# Substitutions in a minibinder against a CopG family protein

The target is a ribbon-helix-helix protein of the CopG family, from Gammaproteobacteria.

Target sequence: MVKKMMLSTKQKQIFTIAILLSSGKQVSATVILNEVGCSIASLSRYLRDLRETYNVTIKYSKSNHSYQLTDFGRLTPFEINQMKQSISKAKELTSYKIISLTKTSKVSISISLSKLALLKLESTAKEMKVSRSHLIETLINSM

Starting binder sequence: GKISSEEFLKYLREAVREARREIKYSDDPEETVRRVFKKFAKKTGSPRAFAALAEIFLILLSQ

This is the structural model for those sequences.
């Protein structure tokens, strides 16, 4: 059985940085901050964590205001691929599948909900004693 | 006393239908959805449920 993986916000942010730098090209600090959604202070801590964990060398260019992974250390293509899969799996946790009650085929219906919206859906379903699927079907069918 | 699950779903269907009618002529669909669902929240005594479902409905509309 495949173990269910839950990424912390910090782990997701660190993996995103590693993936951005994985080309070995210079990546601007602005791009990293925007893609990760963190402060410059947090970025500095995350880069330290990457260096310590994977023995990478990440150089900063003051003239270009950019970071570049110049020595991949233990950050192999396999590790990068695992990081990408973990982030994709975390994104799937914000999605909810609605499966037809008359399931005569392998049709699945997917909707995208934020984590907060999913928690609100689950709380409402519990409070009103109605299934999550029934709530979603009611919202969709009355459209 | 809270309303039954069946009564709740009845009013939820009504809220969705009314919100869809009003959105067609609204300059502010988000305000319209929230206002309509708040009306039914008061009517049913289920303010948390209808507030949550208004936000989920808006997400579904954006897709």

All structures and binding outcomes here are computed estimates, and none has been measured.

## Phenylalanine 8 to tyrosine

Say we change the binder's phenylalanine 8 to tyrosine: gain, loss or no real change?

A large predicted loss. Phe8, in the first helix, rests on target Met128, and the mutant has no reliable bound pose. The added hydroxyl may suit this nonpolar contact poorly.

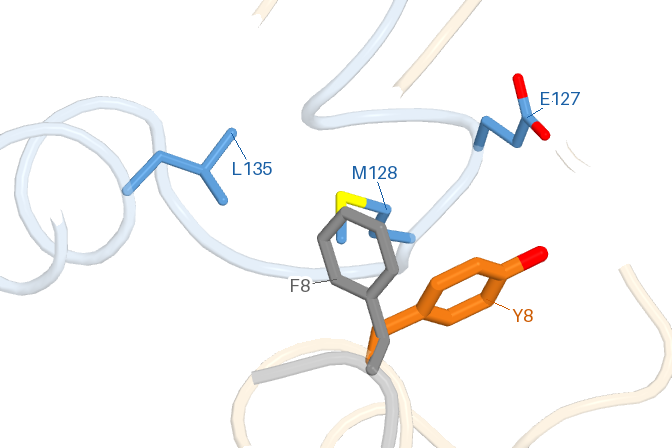
Phenylalanine 8 (gray) to tyrosine (orange), with target Glu127, Met128 and Leu135 in blue. Each close-up shows one of several predicted models, with close polar atoms joined by dashes; a bond that most other predictions lack is treated as absent in the text.

## Serine 5 to lysine

What does serine 5 to lysine do to affinity?

Predicted affinity falls. Ser5, in the binder's first helix, hydrogen-bonds to the target backbone at Met128 and Lys129. Lysine instead lies against target Val130, apparently a poor exchange.

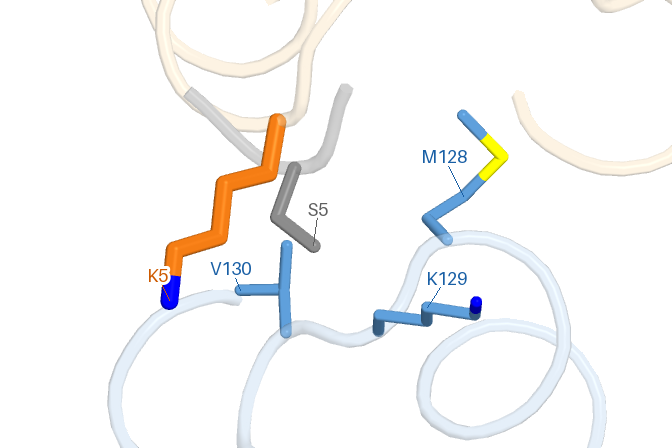
Serine 5 to lysine, with target Met128, Lys129 and Val130.

## Alanine 49 to leucine

How does alanine 49 to leucine look for binding?

Very poor, by prediction. Ala49, in the binder's third helix, sits against target Met128. The mutant cannot be placed with confidence, which suggests little room here.

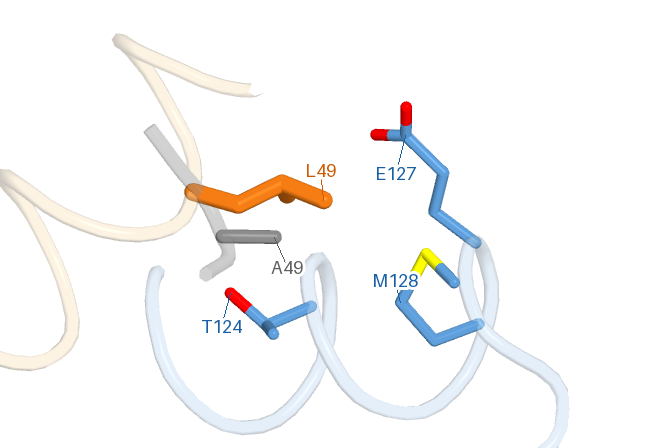
Alanine 49 to leucine, with target Thr124, Glu127 and Met128.

## Serine 46 to leucine and isoleucine 56 to tryptophan

Does binding go up, down or stay flat with serine 46 to leucine plus isoleucine 56 to tryptophan?

Down, as modelled. In a binder loop, Leu46 meets target Met128, which serine only grazes. In the third helix, Ile56 contacts target Leu121 and Leu139; tryptophan keeps Leu121, reaches Ile136 and Ala117, and hydrogen-bonds to the latter's backbone. The binder shifts, however, losing its Arg48 salt bridge to target Glu127 and its Ser5 bond to target Lys129. Neither substitution can be blamed alone.

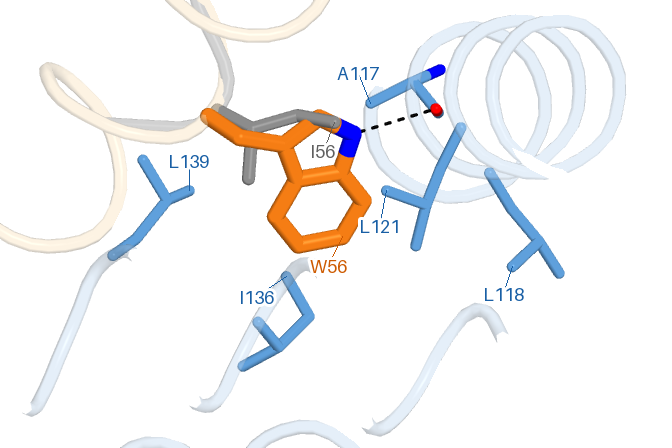
Isoleucine 56 to tryptophan, with target Ala117, Leu121, Ile136 and Leu139.

## Leucine 60 to lysine

Is leucine 60 to lysine a downgrade from the parent, still the starting design?

Yes, a severe predicted downgrade, with no dependable pose. From the binder's third helix, Leu60 touches target Ile111 and Leu139, a greasy patch where burying a charge is probably costly.

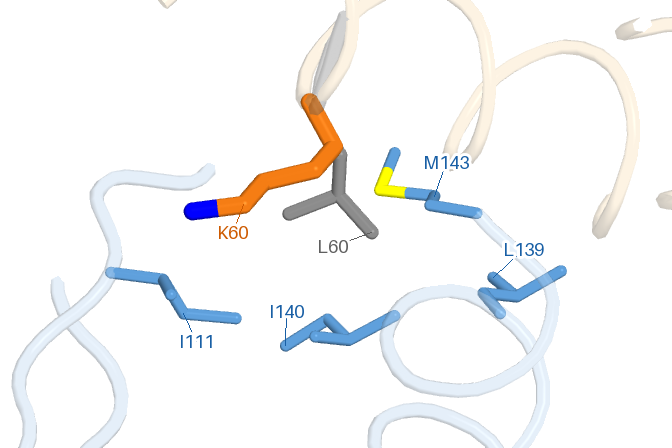
Leucine 60 to lysine, overlaid on the parent's pose, with target Ile111 and Leu139.

## Isoleucine 59 to tyrosine

In brief, what follows from isoleucine 59 to tyrosine?

A steep predicted decline. Ile59, in the binder's third helix, leans on target Leu113. The aromatic ring may fit badly, but without a convincing pose the cause is uncertain.

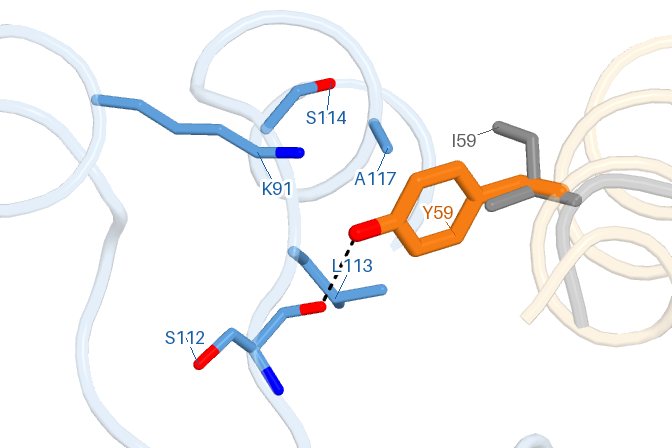
Isoleucine 59 to tyrosine, with target Leu113, Ser114 and Ala117.

## Leucine 53 to valine

Suppose we change leucine 53 to valine: does binding gain, lose or hold?

It is predicted to lose. Leu53, in the binder's third helix, spans target Thr124 and Leu135, while the shorter valine reaches only Leu135. Binder Ser5 also loses its backbone bonds, and new nonpolar contacts elsewhere apparently fail to compensate.

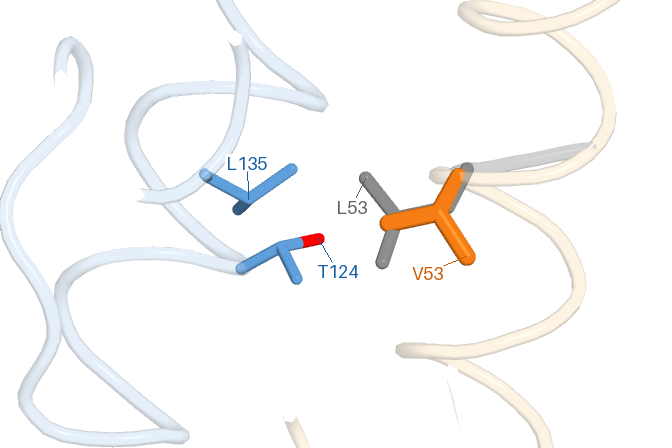
Leucine 53 to valine, with target Thr124 and Leu135.

## Alanine 52 to asparagine

How does affinity respond to alanine 52 to asparagine?

Computed affinity increases, and this mutant becomes the parent. Asparagine keeps this third-helix position's contact with target Lys120 and adds a hydrogen bond to target Thr124. That polar pairing plausibly outweighs the lost contact between binder Ile59 and target Leu113.

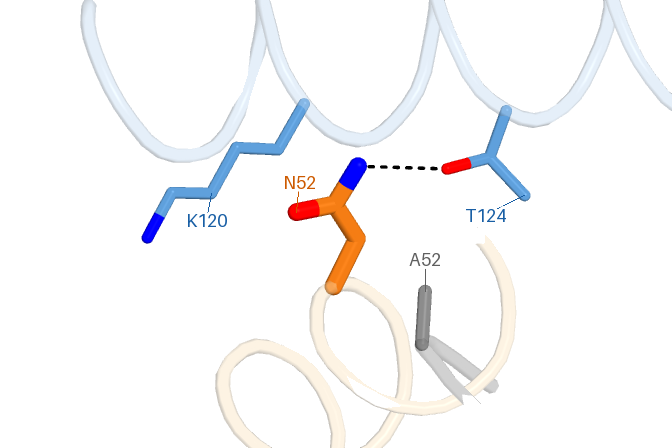
Alanine 52 to asparagine, with target Lys120 and Thr124.

## Phenylalanine 8 to serine and isoleucine 56 to methionine

How do phenylalanine 8 to serine and isoleucine 56 to methionine look together?

Predicted binding deteriorates sharply, and no credible pose emerges. Serine removes the ring that meets target Met128, while methionine puts a more flexible chain at the contact with target Leu121 and Leu139. Either or both could be responsible.

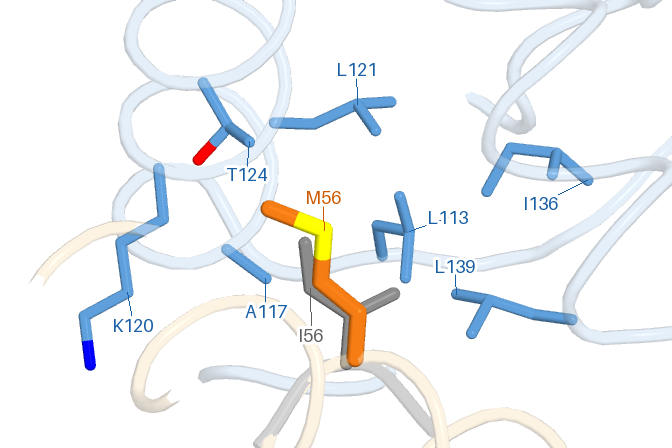
Isoleucine 56 to methionine, overlaid on the parent's pose, with target Leu121 and Leu139.

## Isoleucine 56 to tyrosine and leucine 60 to isoleucine

Up, down or flat for isoleucine 56 to tyrosine with leucine 60 to isoleucine?

Far down in predicted binding, with the placement unresolved. The parent's residues sit a helical turn apart and share target Leu139, so reshaping both may spoil a close fit. Their effects cannot be separated.

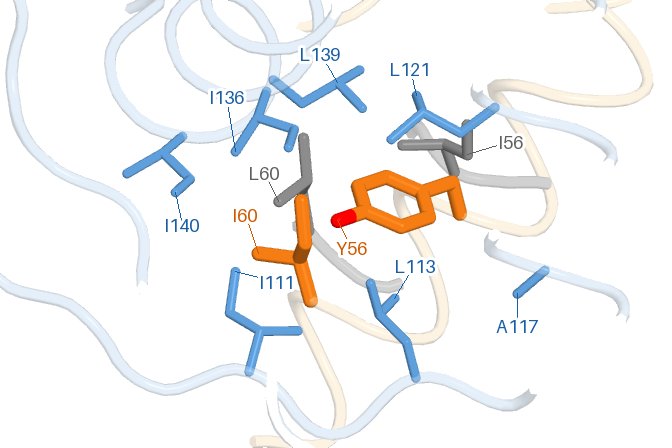
Isoleucine 56 to tyrosine and leucine 60 to isoleucine, with target Ile111, Leu121 and Leu139.

## Isoleucine 56 to asparagine

Should isoleucine 56 to asparagine count as a downgrade?

Yes, a large one in the prediction, which yields no trustworthy complex. A polar amide probably finds little to bond with among the side chains of target Leu121 and Leu139.

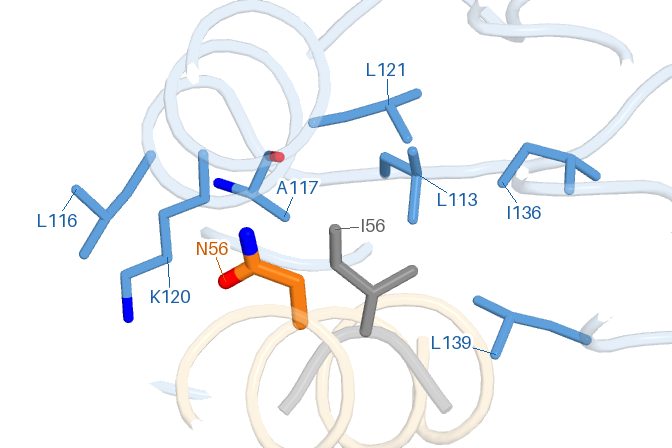
Isoleucine 56 to asparagine, overlaid on the parent's pose, with target Leu121 and Leu139.

## Arginine 20 to methionine and glutamate 55 to serine

What is the consequence of arginine 20 to methionine with glutamate 55 to serine?

Predicted improvement, and both enter the parent. In the binder's first helix, Arg20's hydrogen bond to the backbone of target Ser142 gives way to nonpolar contact with target Met143, which binder Val16 now reaches too. Position 55, in the third helix, only brushes target Lys120 before and after. Better coverage of Met143 may explain the gain, though neither substitution is tested alone.

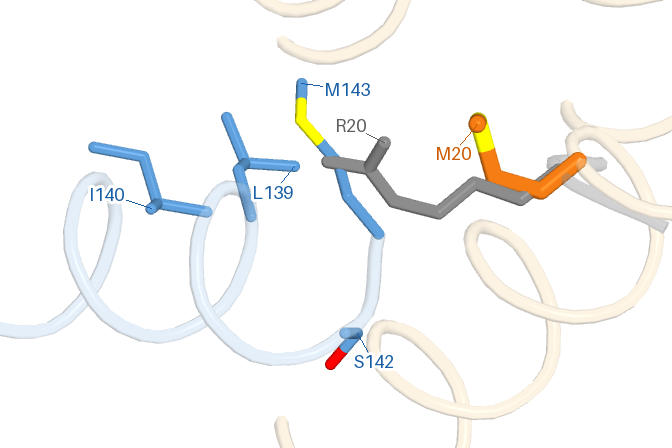
Arginine 20 to methionine, with target Ser142 and Met143.

## Leucine 9 to phenylalanine

Say we introduce leucine 9 to phenylalanine: gain, loss or neither?

A large computed loss. In the binder's first helix, the ring keeps leucine's contacts with target Val130 and Thr138 and adds His134 and Leu135. Yet binder Ser5 loses its backbone bonds and binder Arg13 leaves target Thr138, suggesting that the bulk displaces its neighbors.

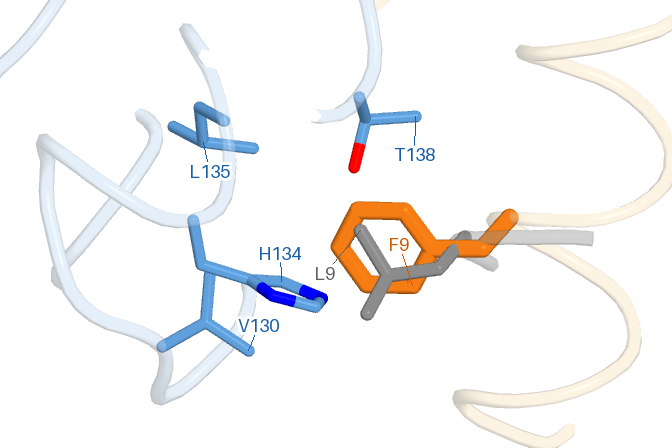
Leucine 9 to phenylalanine, with target Val130, His134, Leu135 and Thr138.

## Alanine 49 to methionine

What effect does alanine 49 to methionine have on affinity?

Predicted affinity drops greatly. Methionine extends beyond target Met128 to Thr124 and Glu127, but binder Ser5 loses its backbone bonds and binder Leu53 parts from target Leu135. The long chain may wedge the surfaces apart.

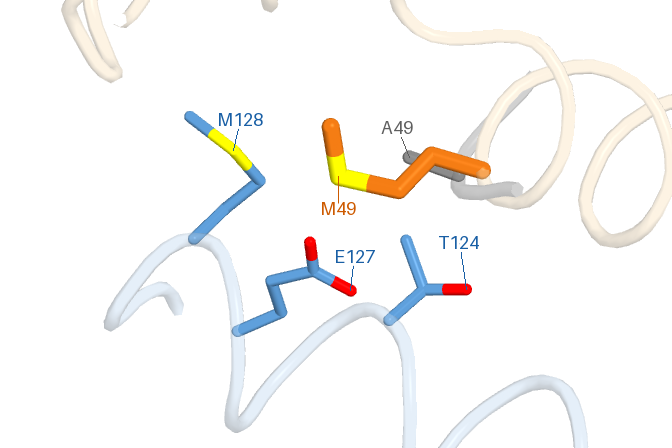
Alanine 49 to methionine, with target Thr124, Glu127 and Met128.

## Alanine 49 to proline

How does alanine 49 to proline look?

Unremarkable, with predicted binding about unchanged, so the parent keeps alanine. Proline retains target Met128 and adds Glu127, and seems compact enough to leave other contacts undisturbed.

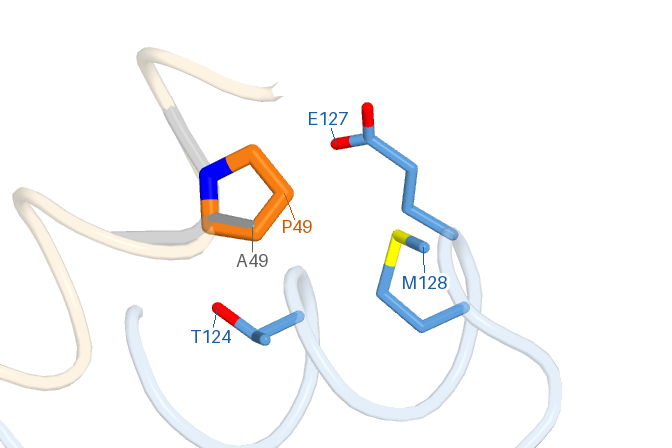
Alanine 49 to proline, with target Thr124, Glu127 and Met128.

## Isoleucine 59 to glutamate

Is binding up, down or flat with isoleucine 59 to glutamate?

Up, by prediction, making this mutant the new parent. In the outgoing parent, Ile59 again touches target Leu113; glutamate instead hydrogen-bonds to the backbone and side chain of target Ser114. This loop apparently rewards a polar partner. Elsewhere, binder Leu9 gains target His134 and binder Ile56 gains target Ala117, while binder Leu53 loses target Leu135.

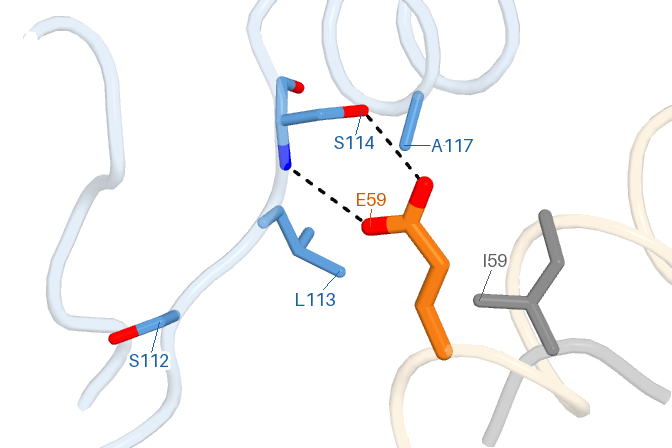
Isoleucine 59 to glutamate, with target Leu113, Ser114 and Ala117.

## Leucine 53 to phenylalanine

Would leucine 53 to phenylalanine be a step down from the parent?

Yes, a large predicted one. Leucine touches target Thr124, and the ring adds Leu121, Leu135 and Leu139. Meanwhile binder Leu12, Ile56 and Leu60 lose target Leu139, Ala117 and Met143, respectively, perhaps because the ring crowds the interface.

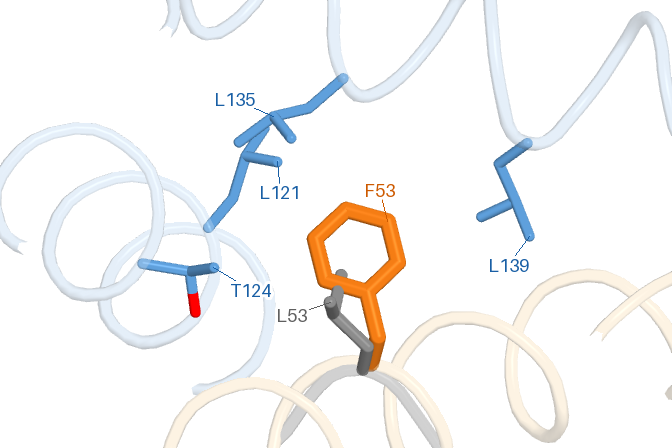
Leucine 53 to phenylalanine, with target Leu121, Thr124, Leu135 and Leu139.

## Alanine 49 to leucine in the current parent

Briefly, what does alanine 49 to leucine do in this parent?

Modelled binding declines. Leucine now has a defined pose, adding target Thr124 and Glu127 to Met128. Binder Asn52 loses its bond to target Thr124, and binder Ser5 its bond to target Lys129, again suggesting too much bulk.

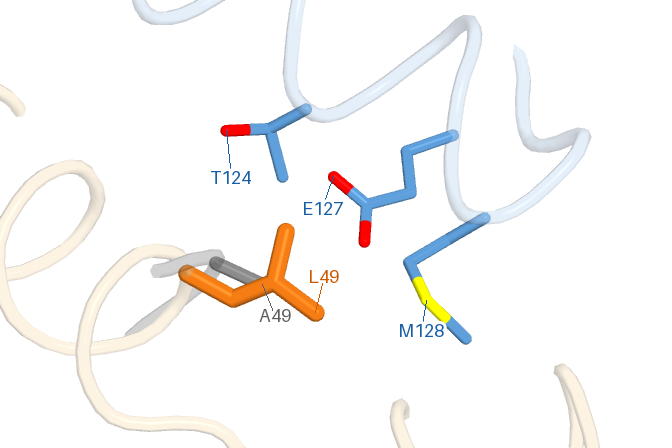
Alanine 49 to leucine, with target Thr124, Glu127 and Met128.

## Glutamine 63 to leucine

If we change glutamine 63 to leucine, is it a gain, a loss or no real change?

A predicted loss. Gln63, at the binder's tail, lies against target Ser112 and hydrogen-bonds to its backbone. Leucine's side chain cannot make that bond and only skims target Ile111 and Ser112.

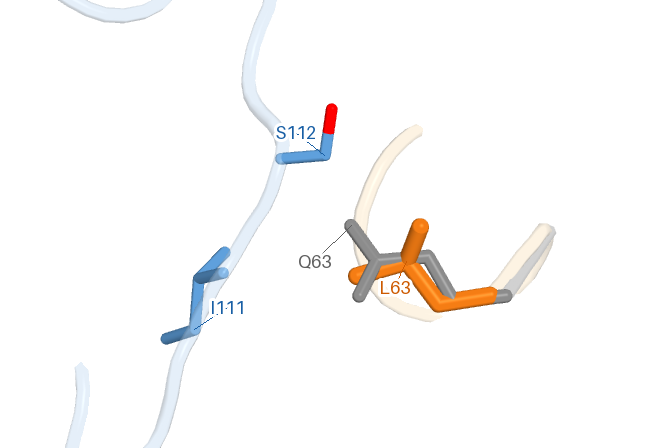
Glutamine 63 to leucine, with target Ile111 and Ser112.

## What does this target want from a binder?

The best design carries alanine 52 to asparagine, arginine 20 to methionine, glutamate 55 to serine and isoleucine 59 to glutamate. It is predicted to bind far better than the start, with a confidently modelled interface.

Final binder sequence: GKISSEEFLKYLREAVREAMREIKYSDDPEETVRRVFKKFAKKTGSPRAFANLASIFLELLSQ

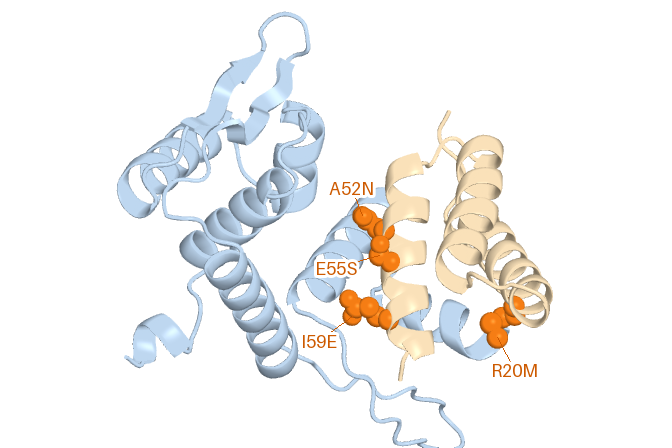
The final complex, with the target pale blue, the binder pale orange and the substituted side chains as orange spheres.

The predictions favor a closely fitted nonpolar face on the binder's first and third helices. Binder Phe8 covers target Met128, binder Leu9 and Leu53 meet target Val130 and Thr124, and binder Leu12, Val16, Ile56, Phe57 and Leu60 surround target Leu139. Leucine fares best of those tried at positions 9, 53 and 60, as does isoleucine at 56, while 49 suits compact alanine or proline.

Around that face, they favor hydrogen bonds: binder Ser5 to the target backbone at Met128 and Lys129, and binder Asn52, Glu59 and Gln63 to target Thr124, Ser114 and Ser112, respectively. Binder Met20 and Ser55 are supported only as a pair; in the final model, the former touches target Met143 and the latter bonds to target Lys120.

The predictions disfavor asparagine at 56, lysine at 60, tyrosine at 8 or 59, and extra bulk at 9, 49 or 53. At those last positions, larger side chains can gain contacts of their own while costing the binder others that appear to matter more.